# Variants of a nanobody designed against YoeB

The target was the putative mRNA interferase YoeB: MKVIFSEKAWKEYTLFQNNNDLRQLKKINKLITEIQRNGFSKGEGNPEPLKYQYSGCWSRRIDLENRLIYKLDDNQNLLILRCKGHYEEK

The starting nanobody, numbered sequentially along its chain, was: QLQLVESGGGLVQAGGSLRLSCTASGSTWLMGWFRQGPGKEREFVARITVNLGLTYYVDSVKGRFTISRDNAKNTLYLQMNSLKSEDTAVYYCAAVPQDSDDARWHWGKGTRVTVSS

Computed backbone of the complex, before any changes:
């Protein structure tokens, strides 16, 4: 399963890198690896399917303030939509 | 304890190329290169995540330097092309051990790169 970062998610990942936030980077990489190995609904970070504007996406907890938002794209790739901040369902 | 051994440094003319290598003695999740020029602070150059292969570069080296890994040899590389005099520095291999809770960089001894005009 190929991993693709959206433009926004890559910018967020890069902010963690620029700030030397290695704990968040390690957690993000671990969560992505778990999704690749075990699928969308199993593993760390309390995986949850999202609703409303994020229907079809999943969330995992990176830390108290940050969530990983991800989905399966049309080509069966793992698309990372967000990895910084807290989403708001509407 | 994680050991990092660099090689490949040397003297090169501006516009030339060098390839640095670093072998790690243990399991890591993040590896990278930093450098320290004369009278300057150590600065980030490039990093790569071990499992995902995600790379990140400081702006000044984008398009000229390529970070890569050979997983079978547990070896990190830095291909440096189109070298400039401002790239002159001691280059340090760096890594974060897989099992480290504090997520701190561990450092090699460094390898010297000198770019002459």
């Amino acid at each position: 399963m190929k991993v693709i970062f959206s433009e926004k998610a890559w910018k967020e990942y890069t902010l963690f890198q620029n700030n030397n936030d290695l704990r968040q980077l390690k957690k993000i990489n671990k969560l992505i690896t778990e999704i690749q190995r075990n699928g969308f609904s199993k593993g760390e970070g309390n995986p949850e399917p999202l609703k409303y504007q994020y229907s079809g996406c999943w969330s995992r907890r990176i830390d108290l303030e940050n969530r990983l938002i991800y989905k399966l794209d049309d080509n069966q790739n793992l698309l990372i939509l967000r990895c910084k901040g807290h989403y708001e369902e509407k | 304890q994680l050991q990092l051994v660099e090689s490949g440094g040397g003297l090169v003319q501006a516009g030339g190329s060098l390839r640095l290598s670093c072998t790690a003695s243990g399991s890591t999740w993040l590896m990278g290169w930093f450098r320290q020029g004369p009278g300057k602070e150590r600065e980030f150059v490039a990093r790569i995540t071990v499992n995902l292969g995600l790379t990140y570069y400081v702006d000044s080296v984008k398009g000229r330097f390529t970070i890569s890994r050979d997983n079978a040899k547990n070896t990190l590389y830095l291909q440096m092309n189109s070298l400039k005099s401002e790239d002159t520095a001691v280059y340090y291999c760096a890594a974060v051990p897989q099992d480290s809770d504090d997520a701190r960089w561990h450092w090699g001894k460094g390898t010297r790169v000198t770019v002459s005009s």

All structures and effects described here were computed, by comparing predicted interfaces, and none was measured.

(1) Serine 100, in the binder's CDR3 loop, was changed to glutamate. Its backbone had formed a hydrogen bond to target Lys26. Predicted affinity was essentially unchanged, and the starting design remained the baseline. Glu100 lost the bond and only grazed Lys26, so a negative charge near this lysine brought no evident net benefit.

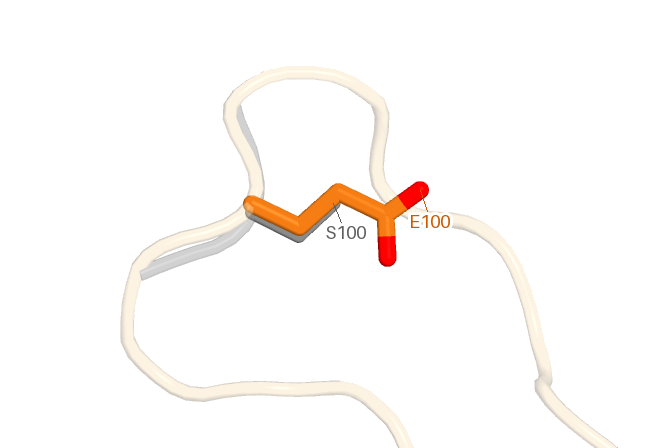
Serine 100 to glutamate, with the old side chain gray and the new one orange; target residues, blue in the close-ups, are too distant to appear here. Each close-up shows one of several predicted models, with close polar atoms joined by dashes; the description keeps to bonds found in a majority of the models.

(2) Glutamine 98, another CDR3 residue with a backbone hydrogen bond to target Lys26, was changed to leucine. The variant came out ahead in the prediction and became the baseline. Leu98 itself scarcely reached Lys26, but binder Leu30 now met target Leu22, binder Asn51 bonded to target Gln36, and binder Leu52 exchanged target Asn29 for Val3. Packing against target Gln17 and Arg23 was reduced. The gain may have come from this wider adjustment of the interface.

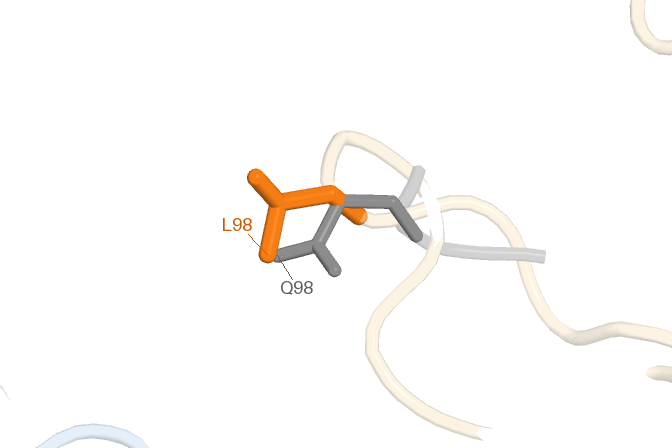
Glutamine 98 to leucine, with no target residue near enough to be drawn.

(3) Arginine 47 was changed to lysine and leucine 54 to histidine, both in the CDR2 region. Arg47 had bonded to the backbone of target Gln17, while Leu54 lay against target Phe5, Trp10 and Tyr13. The pair was strongly disfavored by the calculation and was not kept. No reliable binding arrangement emerged. Lysine may have missed the backbone bond, or polar histidine may have suited the aromatic patch poorly, but the two effects could not be separated.

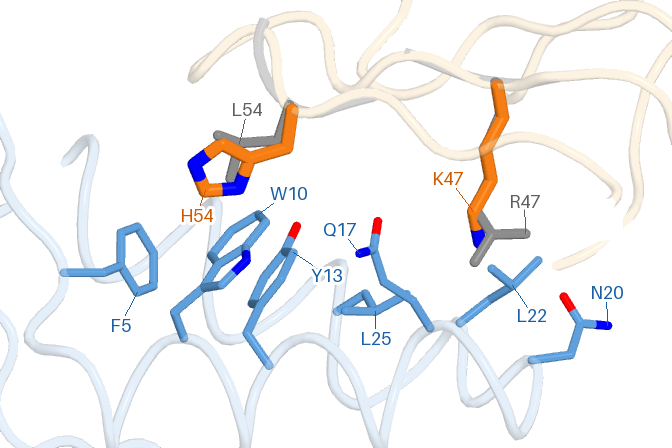
Arginine 47 to lysine and leucine 54 to histidine, overlaid on the baseline pose, with target Phe5, Trp10, Tyr13 and Gln17.

(4) Tryptophan 29 in CDR1, which rested against Leu25 and Lys26 on a target helix, was changed to phenylalanine. Predicted affinity fell sharply, and the baseline was retained. The variant could not be placed on the target with confidence, suggesting that an aromatic ring alone did not reproduce the fit of the indole.

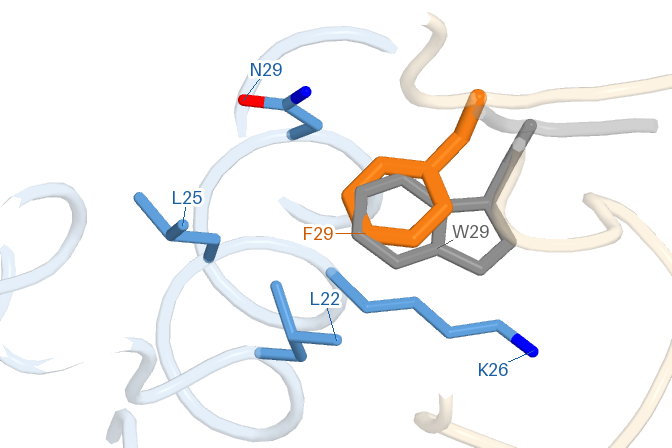
Tryptophan 29 to phenylalanine, beside target Leu22, Leu25, Lys26 and Asn29.

(5) Leucine 30, a CDR1 residue in contact with target Leu22, was changed to aspartate. This variant was expected to be a much weaker binder and was set aside. Its position on the target was uncertain. A carboxylate next to a leucine would plausibly lose water without gaining a polar partner in return.

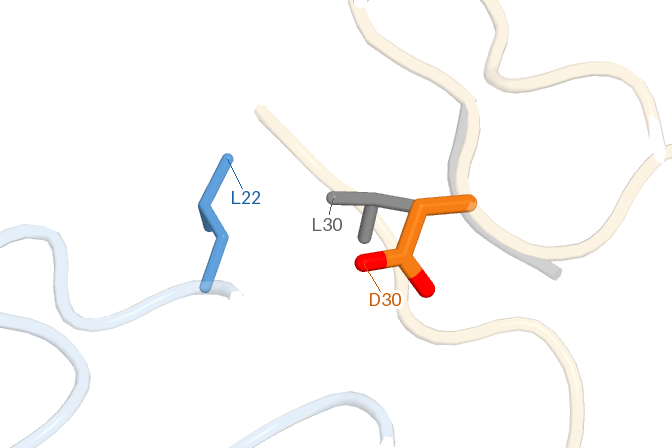
Leucine 30 to aspartate, overlaid on the baseline pose, with target Leu22.

(6) Tryptophan 29 was changed to leucine, replacing the ring that met target Leu25 and Lys26 with a branched aliphatic group. The variant came out far behind in the prediction, so tryptophan stayed. No dependable complex was obtained. Hydrophobic character by itself was apparently insufficient at this position.

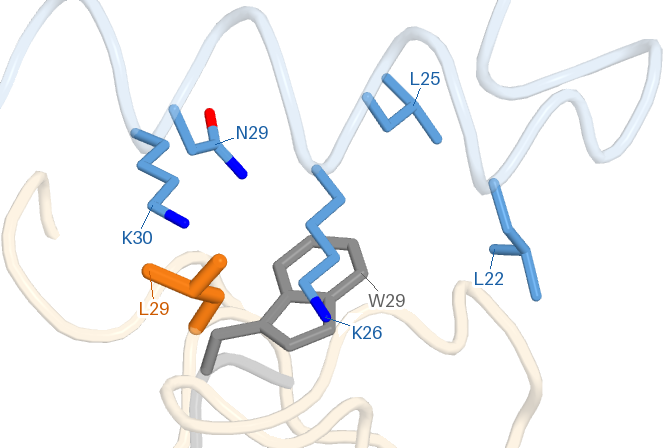
Tryptophan 29 to leucine, with target Leu22, Leu25, Lys26, Asn29 and Lys30.

(7) Threonine 49 in CDR2, which lay against target Asn29, was changed to leucine. The change was expected to reduce affinity greatly and was not adopted. The binding geometry was left unresolved. A longer, wholly nonpolar side chain may have fitted poorly beside the asparagine's amide.

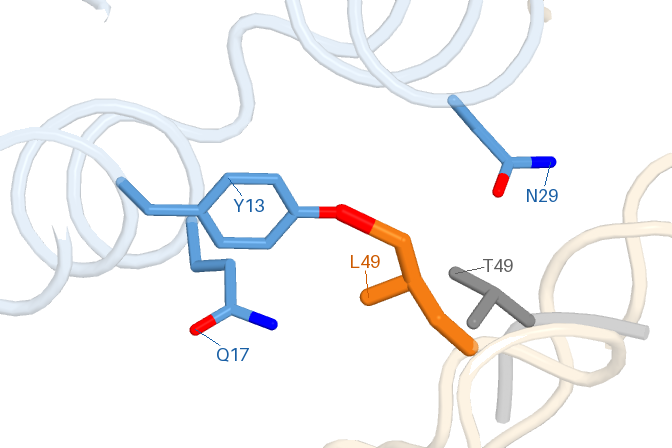
Threonine 49 to leucine, near target Tyr13, Gln17 and Asn29.

(8) Threonine 49 was changed to histidine, together with serine 100 to aspartate. The threonine had touched target Asn29, and the serine backbone had bonded to target Lys26. Predicted affinity dropped steeply, and neither change was carried forward. There was no trustworthy pose to inspect. Crowding at position 49 would agree with variant 7, although Asp100 could also have contributed.

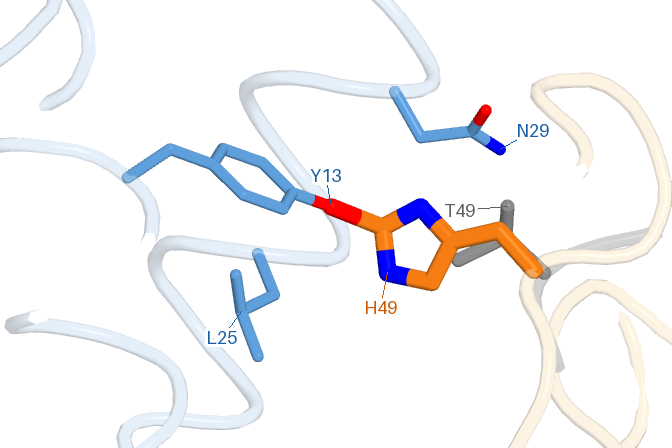
Threonine 49 to histidine, with target Tyr13, Leu25 and Asn29.

(9) Serine 100 was changed to tryptophan, placing a bulky ring where the binder's backbone bonded to target Lys26. The calculation heavily disfavored this variant, and the baseline stood. With no well-defined complex, the cause remained uncertain, but the indole may have kept CDR3 from settling against the target helix.

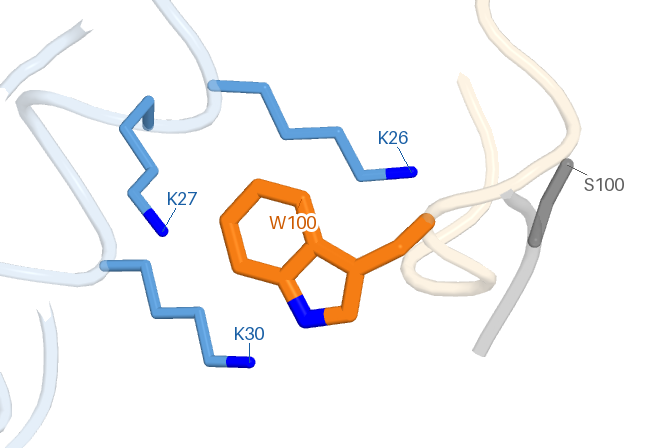
Serine 100 to tryptophan, near target Lys26, Lys27 and Lys30.

(10) Tryptophan 29 was changed to serine, leaving a small hydroxyl-bearing residue in place of the ring that covered target Leu25 and Lys26. The variant was expected to be a weaker binder and was dropped. It could not be positioned reliably. Serine presumably gave up the tryptophan's packing without supplying a compensating interaction.

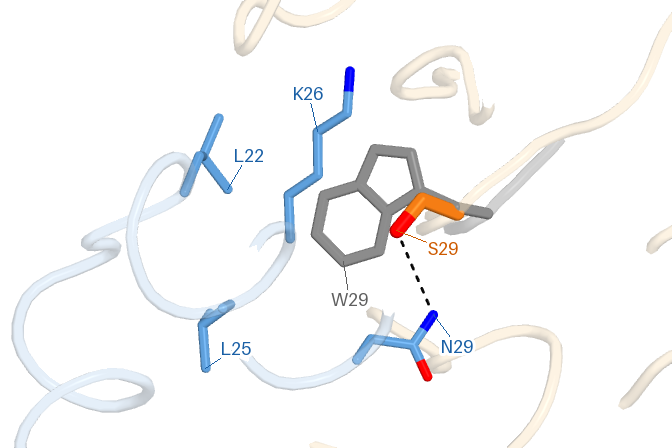
Tryptophan 29 to serine, with target Leu22, Leu25, Lys26 and Asn29.

(11) Arginine 47 was changed to serine and serine 100 to threonine. Arg47 had bonded to the backbone of target Gln17, and the Ser100 backbone to target Lys26. Predicted affinity rose markedly, and both changes joined Leu98 in the baseline. Ser47 formed a hydrogen bond to Gln17, and Thr100 preserved the bond to Lys26. Binder Trp29, Leu52 and Tyr56 gained contacts with target Leu22, Asn29 and Thr14, respectively. Binder Leu30 eased away from Leu22, and binder Asn51 lost its bonds to target Thr33 and Gln36. Removing a long, positive side chain may have allowed a closer fit to this lysine-rich surface, and threonine may have steadied CDR3, but neither change was tested alone.

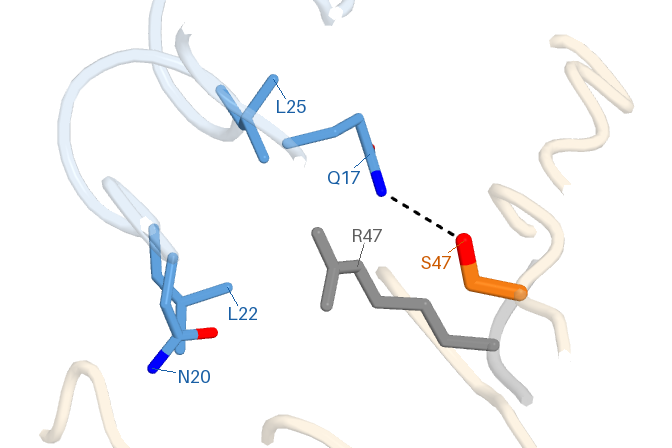
Arginine 47 to serine, with target Gln17, Asn20, Leu22 and Leu25.

(12) Tryptophan 29, now touching target Leu22, Leu25 and Lys26, was changed to alanine. The variant came out behind in the prediction and was not retained. Ala29 reached only Lys26. That lysine gained bonds to the backbones of binder Pro97 and Asp102 and lost one to binder Leu98, a rearrangement that seemingly did not offset the missing contacts with the target leucines.

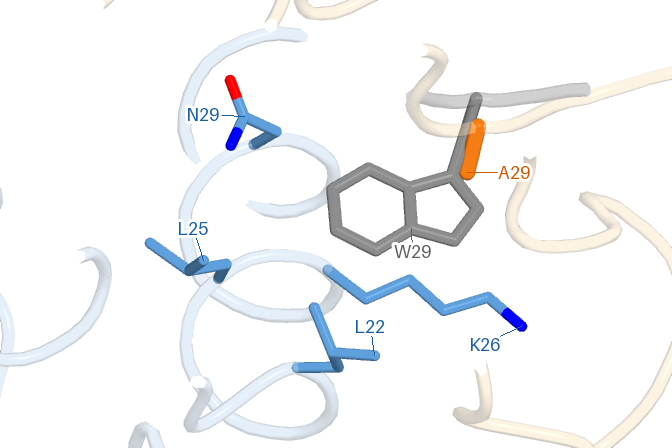
Tryptophan 29 to alanine, beside target Leu22, Leu25, Lys26 and Asn29.

(13) Tryptophan 29 was changed to tyrosine, presenting a phenol to target Leu22, Leu25 and Lys26. This was expected to reduce affinity severely, and the baseline was unchanged. No credible placement was found. As with phenylalanine, a single ring appeared to be a poor substitute for the indole, even with a hydroxyl added.

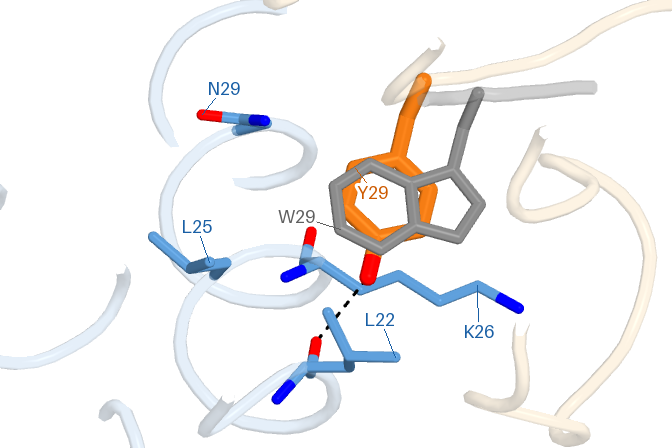
Tryptophan 29 to tyrosine, with target Leu22, Leu25, Lys26 and Asn29.

(14) Aspartate 101 in CDR3, whose backbone bonded to target Arg23, was changed to glutamate. The prediction put the variant about level with the baseline, which kept aspartate. Glu101 made the same bond, as would be anticipated for a main-chain interaction when the side chain lengthened but held its charge.

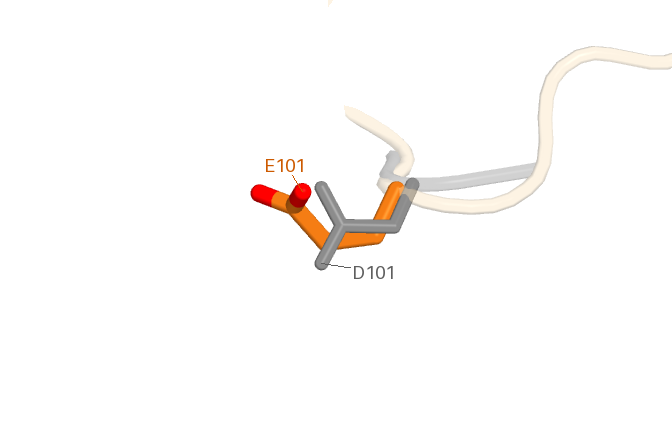
Aspartate 101 to glutamate, with no target residue close enough to be shown.

(15) Leucine 98, which in this baseline made a backbone hydrogen bond to target Lys26, was changed to isoleucine. Predicted affinity hardly moved, and leucine was kept. Ile98 maintained the bond, suggesting that the branching of the side chain mattered little here.

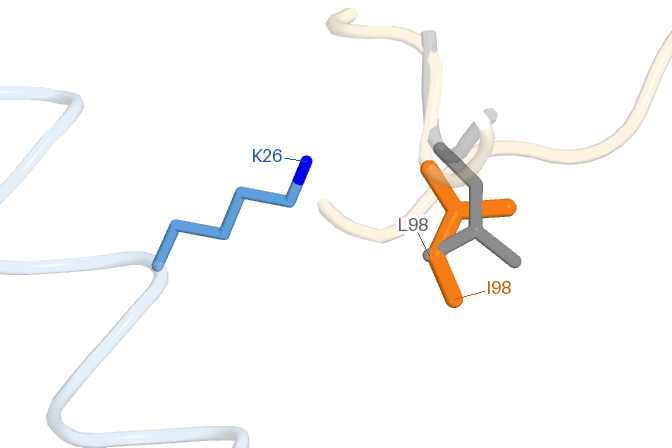
Leucine 98 to isoleucine, next to target Lys26.

(16) Tryptophan 29 was changed to leucine and leucine 30 to valine. Trp29 had lain against target Leu22, Leu25 and Lys26, whereas Leu30 only brushed Leu22. The variant was expected to be a far weaker binder and was discarded. Its binding mode was undetermined. Leucine at position 29 had been strongly disfavored in variant 6 and might explain the result, though the role of Val30 was unknown.

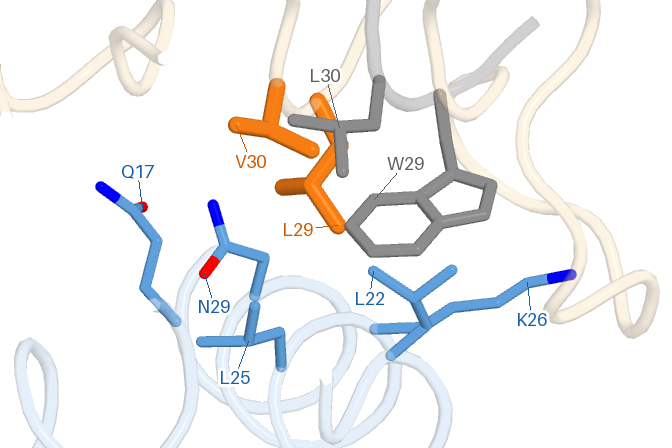
Tryptophan 29 to leucine and leucine 30 to valine, with target Gln17, Leu22, Leu25, Lys26 and Asn29.

(17) Tryptophan 29 was changed to aspartate, putting a short acidic side chain where the ring had met target Leu22, Leu25 and Lys26. The variant was strongly favored by the calculation and became the baseline. Binder Asp29 sat against target Lys26 and Asn29 and formed a hydrogen bond to the latter. Binder Leu54 shifted from target Tyr13 to Trp10, and binder Tyr56 added packing with target Trp10 and Asn18. Binder Thr49 and Val96 lost contact with target Asn29 and Leu22, respectively. The new bond, with a negative charge beside Lys26, probably repaid the loss of the ring in a way that the uncharged replacements could not.

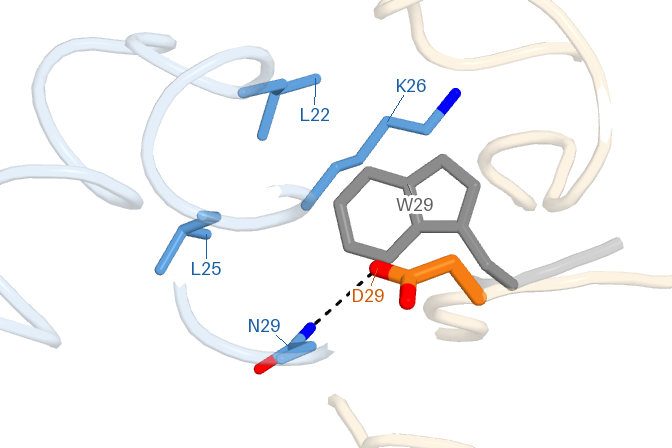
Tryptophan 29 to aspartate, with target Leu22, Leu25, Lys26 and Asn29.

Variant 17 was the best design overall. It combined tryptophan 29 to aspartate, arginine 47 to serine, glutamine 98 to leucine and serine 100 to threonine. Its interface was modelled with confidence, and it was expected to be a much stronger binder than the starting nanobody.

Its sequence was: QLQLVESGGGLVQAGGSLRLSCTASGSTDLMGWFRQGPGKEREFVASITVNLGLTYYVDSVKGRFTISRDNAKNTLYLQMNSLKSEDTAVYYCAAVPLDTDDARWHWGKGTRVTVSS

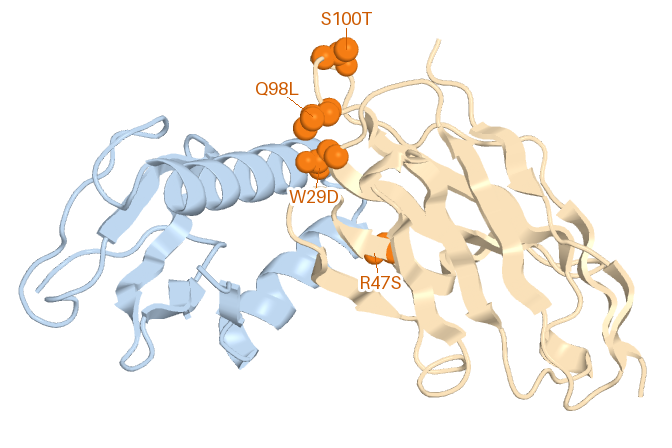
The whole final complex, with the target pale blue, the binder pale orange and the side chains that differ from the start as orange spheres.

Taken together, the predictions favored a binder that surrounded target Lys26 with polar partners: aspartate at binder position 29, also bonded to target Asn29, and the CDR3 backbone at Pro97, Thr100 and Asp102. Leucine or isoleucine served at position 98, and either acidic residue at 101. Serine at 47, bonded to target Gln17, was favored in combination with threonine at 100.

Nonpolar and aromatic side chains carried most of the remaining interface. Binder Leu52 met target Asn29 and Ile32, binder Leu54 met target Phe5 and Trp10, and binder Ala103 and Trp105 covered target Leu22. Binder Tyr56 and Trp105 combined packing with hydrogen bonds to target Asn18 and Asn20, respectively. None of these residues was varied alone, so their preferences were inferred from contacts.

The predictions argued against phenylalanine, tyrosine, leucine, serine or alanine at binder position 29, aspartate at 30, leucine at 49 and tryptophan at 100. Histidine at 49 or 54 was disfavored only alongside other changes. At position 29, they favored a side chain that complemented the target's nearby charge and hydrogen-bonding groups over one that merely resembled tryptophan.